# Minibinder variants against a Balneolales GAF domain-containing protein

The target is a GAF domain-containing protein from Balneolales.

Target sequence: MSKTEIQAGSKLLKHIRKIVKDVDKDRDQKLQLICQHLADKIDVFDWVGFYLVDPEAEDELVLGPYVGEETDHTRISFGEGVCGQAAETNETFVVQDVSEEDNYLACSIHVKAEIVVPVKKDGEFVAELDIDSHTKDSLTEGHQKMLEEVCDMISPLF

Starting binder: NNFVSVEELFSLLLNFVETESDDFGDNLLFSFLEQYARQIGNPNAEESVDDFMSENFSDLFRKALPMDSDEVDEDAVEDFLAELIDYLAQ

The predicted pose of the binder on its target:
Amino acid sequence: MSKTEIQAGSKLLKHIRKIVKDVDKDRDQKLQLICQHLADKIDVFDWVGFYLVDPEAEDELVLGPYVGEETDHTRISFGEGVCGQAAETNETFVVQDVSEEDNYLACSIHVKAEIVVPVKKDGEFVAELDIDSHTKDSLTEGHQKMLEEVCDMISPLF
Amino acid sequence: NNFVSVEELFSLLLNFVETESDDFGDNLLFSFLEQYARQIGNPNAEESVDDFMSENFSDLFRKALPMDSDEVDEDAVEDFLAELIDYLAQ
């Protein structure tokens, strides 16, 4: 990351911390604001959303707050696609070119790259942050570390 | 004179963590870190500072601004600076 990107990441983390600490908002309101802020501040983040574990079906994810084009993937099973793999392994997945990914669930022809970051509460997978880019090879290691910090900050909301 | 002390770096890092970021203060921190790296003989001062900060700024914020406190953890900032100085001395 360049100095400019480090400065932008610093500002972003401080802002998200304020969102999380806001006592007047519930979880889904906070998650929606976080999606909007990430999409507004990082040009390559074209779709930003959360998938949440279904409390009634522990092997399934339900689409939560998001920003971007509507998607037909409102429910994803563990193991299906990049999101389902991240849920199954509880690990971050970065795909820089989705055309090379065998286990990819396409929601739009414009999507070229994807990062999925687990939200872990006490080590347990409870949700994930899913970010699509229309630009191949656009998702940096700095993005990953920053997004993992975002997911750590929000874990107490679950 | 361009002599940068560890105490000045600590103060600039603390400000970087505590305040709403502005470009002047952030640029001053990077400038002082680069000058400090040159002082101790690092031939790749700008690259070394950029590499360490790029890898570690998120961890700095996680440790120095814990979610359960309204105050900066200054020990975490001090620990980060010690690691940074050790890195620059390589």

All structures and binding outcomes described here are computed predictions, and none is a measurement.

## Binder loop position 67 and the third helix

The first mutant, M67Q, is predicted to bind far worse than the starting design, which remains the running best. Binder M67 lies against target R17, V20, K21 and M153, with a backbone hydrogen bond to K21. With glutamine, the model cannot place the binder reliably. The side chains are similar in length, so the polar amide probably suits this greasy patch poorly.

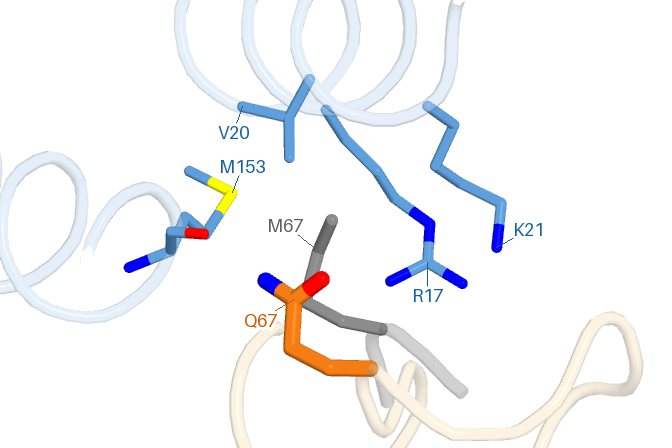
M67Q beside target R17, V20, K21 and M153, with the old side chain gray, the new one orange and target residues blue. Throughout, dashed lines are the polar contacts of just the one model drawn; the description keeps to bonds found in a majority of the models.

M67S also makes the binder far less likely to bind, by the model. No dependable complex emerges. Serine is short and polar, and presumably cannot cover target V20 and M153 as methionine does.

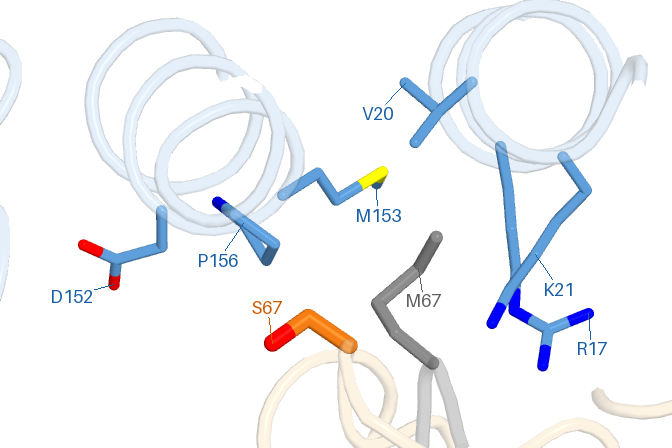
M67S with target R17, V20, K21 and M153.

With F57P, in the third helix, predicted binding is far worse. Binder F57 spreads over target M1, I6, G9, S10 and L13, whereas the mutant has no trustworthy placement. Proline removes the ring and lacks the backbone NH that a helix uses, so both packing and helix shape may suffer.

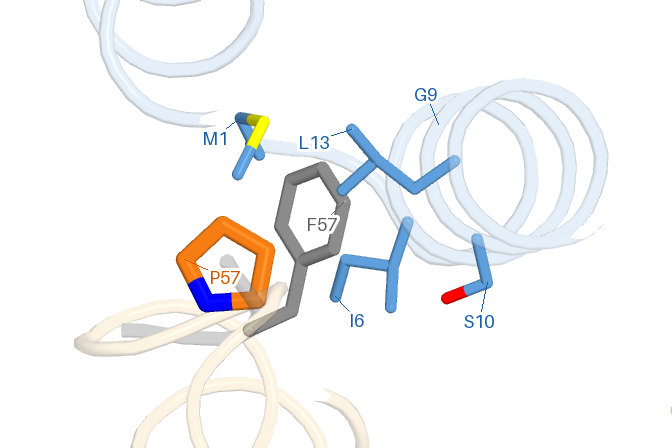
F57P with target M1, I6, G9, S10 and L13.

Back in the loop, M67Y is predicted to bind worse, though the drop is smaller than with glutamine or serine. Its position on the target is again uncertain. Tyrosine offers nonpolar surface, but a rigid ring may fit around target V20 and M153 less well than flexible methionine. The binder keeps M67.

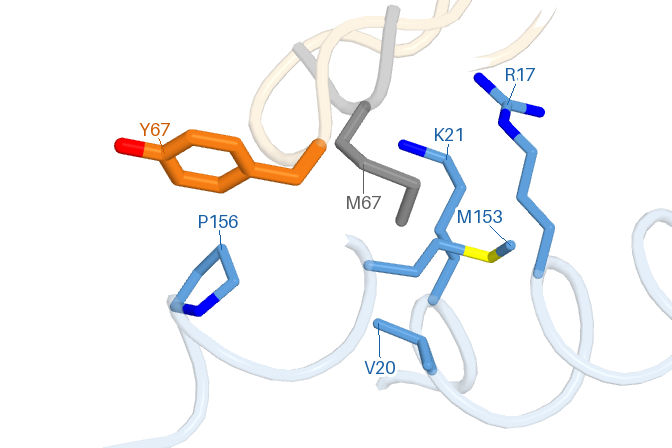
M67Y near target R17, V20, K21 and M153.

F57Y is more likely to bind, by the model, and becomes the running best. The ring still covers target I6, G9, S10 and L13, although it leaves M1. Tyrosine preserves the aromatic shape, but its hydroxyl makes no evident hydrogen bond to the target, so the contacts leave the gain unexplained.

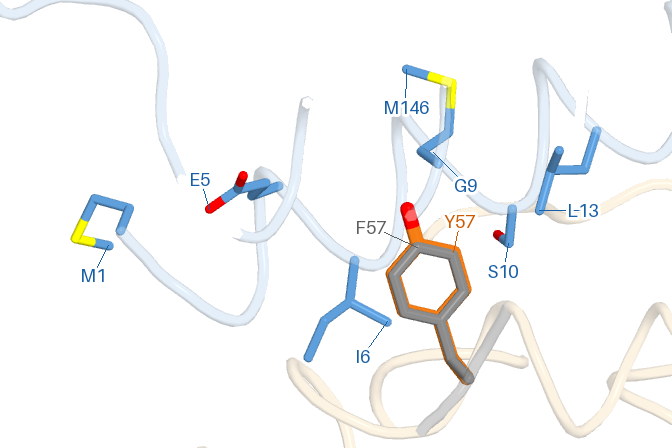
F57Y among target M1, I6, G9, S10 and L13.

One helical turn along, F61Y leaves predicted binding about the same. Binder F61 rests on target S10, L13 and K14. Tyrosine keeps L13 and K14 but loses S10, and binder Y57 slips off target L13. The site seems to tolerate the hydroxyl without benefiting, and the substitution is not kept.

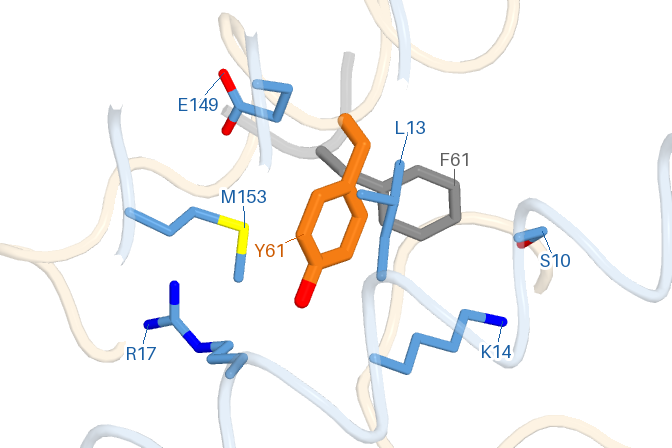
F61Y beside target S10, L13, K14 and R17.

Together, Y57Q and L65W are predicted to bind far worse. In the running best, binder Y57 covers the target helix from I6 to L13, while binder loop residue L65 leans on target R17 and makes a backbone hydrogen bond to it. The mutant gives no reliable arrangement. Losing the ring at 57, adding bulk at 65, or both could be responsible.

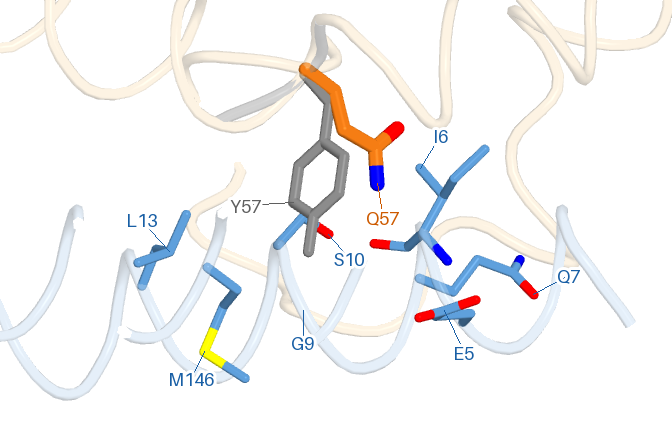
Y57Q laid onto the earlier design's pose, with target I6, G9, S10 and L13.

Pairing Y57F with L65R gives a mutant about as likely to bind as the running best, by the model. The restored phenylalanine adds target M1 and M146 to its contacts. Binder R65 keeps the backbone bond to target R17 but brings positive charges close together. Elsewhere, binder S54 gains a hydrogen bond to the target M1 backbone, and binder F61 trades target S10 for R17 and M153. Gains and costs may cancel, and neither substitution is carried forward.

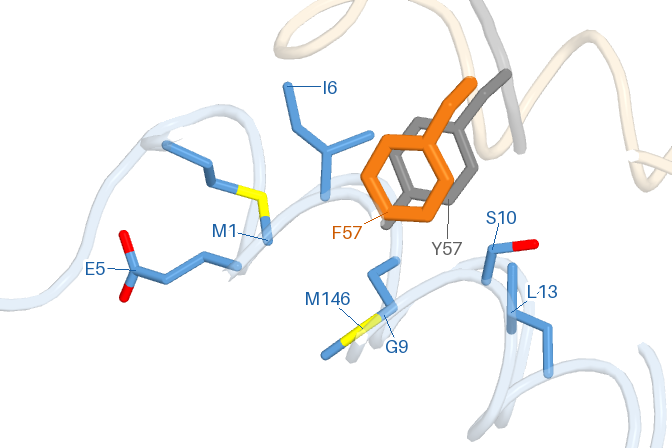
Y57F with target M1, I6, G9, S10, L13 and M146.

## Target lysines 11 and 21

The mutant carrying D23Q and D70W is predicted to bind far worse. Binder D23, in the second helix, forms a salt bridge with target K11, and binder D70, in a loop, forms one with target K21. Afterward, glutamine only grazes target Q7, and tryptophan lies against K21 with no charge to offer. Binder S21 also loses its hydrogen bond to target K14, and binder Y57 leaves target L13. Lost charge pairing is a likely cause, though neither substitution can be singled out.

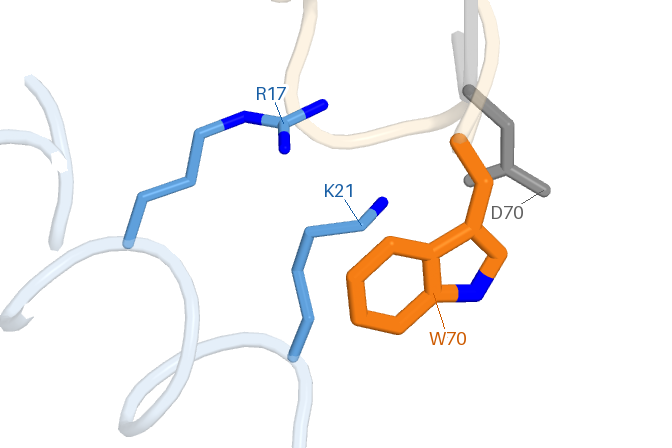
D70W beside target R17 and K21.

## Binder positions 58 and 57

S58V, in the third helix, is far more likely to bind, by the model, and joins Y57 in the running best. Serine only brushes target L13, K145 and E149, whereas valine sits against these and M146. Its branched, nonpolar side chain probably fills space between the target's helices that serine leaves open. Binder R62 also gains a salt bridge with target D152, while binder Y57 loses contact with target L13.

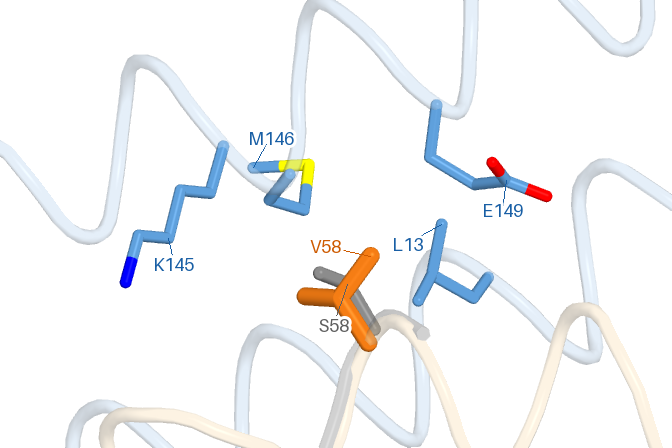
S58V among target L13, K145, M146 and E149.

On this background, Y57W is predicted to bind far worse. Tyrosine lies on target I6, G9 and S10, but with tryptophan the model finds no convincing complex. Since phenylalanine and tyrosine both fit, the larger ring system may exceed the available room.

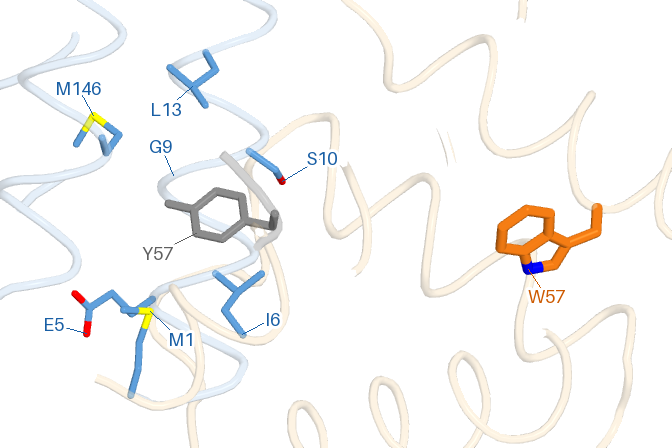
Y57W laid onto the earlier design's pose, near target I6, G9, S10 and L13.

## Along the target's N-terminal helix

D23I leaves the binder far less likely to bind, by the model. Isoleucine cannot reproduce aspartate's salt bridge with target K11, and the complex is no longer placed with confidence. Made alone, this substitution supports the inference that binder position 23 favors a negative charge.

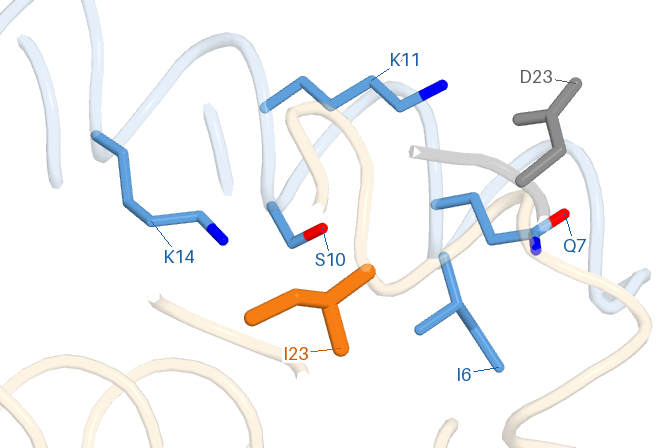
D23I laid onto the earlier design's pose, with target Q7, S10, K11 and K14.

Combining V17Q in the first helix with E20W in the following loop makes predicted binding far worse. Glutamine rests on target K14, which valine scarcely reaches. Binder position 20, however, gives up its salt bridge with target K18 and lands on I6 and S10, suggesting a shifted pose. Binder F16, T19 and S21 all lose hydrogen bonds to target K14. New contacts from binder E55 to target K145 and binder F61 to target R17 apparently do not compensate, and each substitution's share is unknown.

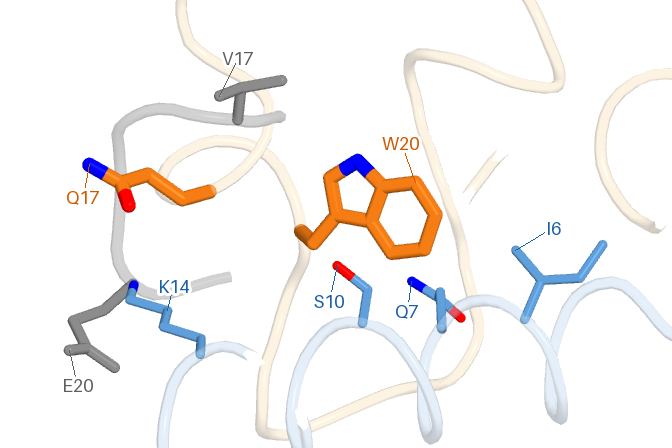
E20W and V17Q, with the old binder laid onto the new pose, near target I6, Q7, S10 and K14.

The loop substitution P66R is predicted to bind worse. The backbone hydrogen bond to target R17 survives, although binder S21 loses its bond to target K14. The local contacts explain little. Proline may hold the loop in shape, or arginine may be unwelcome near this positively charged helix.

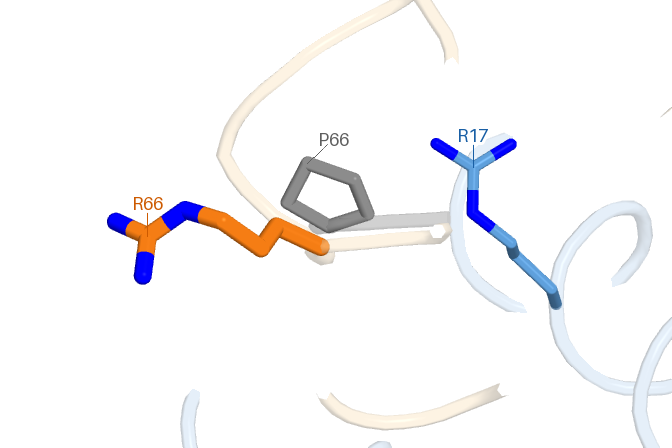
P66R beside target R17.

With S21Y and F30E, the binder is far less likely to bind, by the model. Binder S21 touches target K11 and hydrogen bonds to K14, while tyrosine merely skims K11. Binder F30, in the second helix, covers target K3 and I6. Glutamate keeps K3 and adds a salt bridge to it, but loses I6. Binder N27, D50 and V58 also lose, respectively, a hydrogen bond to target Q7, a salt bridge with K3 and contact with M146, though binder Y57 gains target M1. The new charge pair seems a poor trade for these combined losses, and the running best stands.

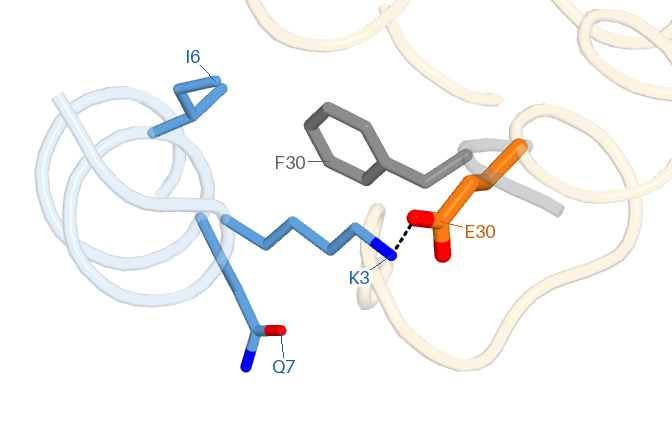
F30E with target K3, I6 and Q7.

D50V and F61L, both in the third helix, are together predicted to bind better, and both enter the running best. Valine stays against target K3 without aspartate's salt bridge, and leucine covers target S10, L13 and K14 as phenylalanine does. Binder E20 gains packing and a hydrogen bond with target H15, and binder Y57 reaches target M1. Meanwhile, binder S21 loses its bond to target K14, and binder V58 leaves target M146. A small resettling of the interface may underlie the gain, which cannot be assigned to either substitution alone.

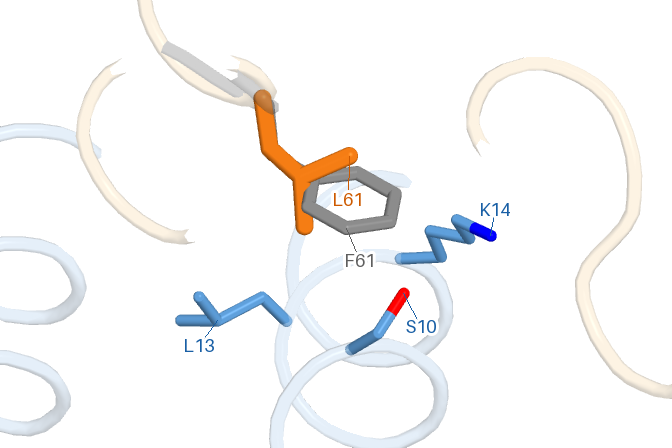
F61L beside target S10, L13 and K14.

## The whole interface

The overall best design carries D50V, F57Y, S58V and F61L, and is predicted to bind far better than the start.

Final binder: NNFVSVEELFSLLLNFVETESDDFGDNLLFSFLEQYARQIGNPNAEESVVDFMSENYVDLLRKALPMDSDEVDEDAVEDFLAELIDYLAQ

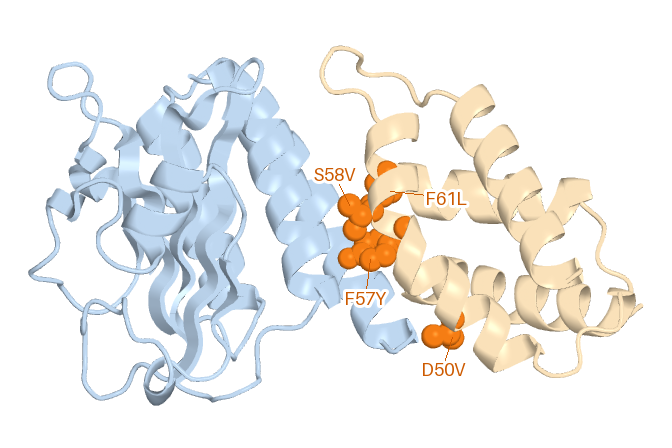
The whole final complex, with the target pale blue, the binder pale orange and side chains that differ from the start as orange spheres.

The predictions favor a binder whose third helix lays closely fitted, largely nonpolar side chains against the target. That means tyrosine, or otherwise phenylalanine, at 57 over target I6, G9 and S10, and valine at 58 between target L13, K145 and E149. Binder position 61 accepts phenylalanine, tyrosine or leucine, the last tested only alongside valine at 50. In the following loop, methionine at 67 is preferred against target V20 and M153, with proline at 66.

Around this core, the favored designs meet the target's lysines with acids: binder E20 with target K18, D23 with K11, and D70 with K21. Only D23 is tested alone, and the salt bridge from binder D50 appears dispensable. The model disfavors proline or tryptophan at binder position 57, glutamine, serine or tyrosine at 67, arginine at 66 and isoleucine at 23, along with paired substitutions that strip several polar contacts from the target's N-terminal helix.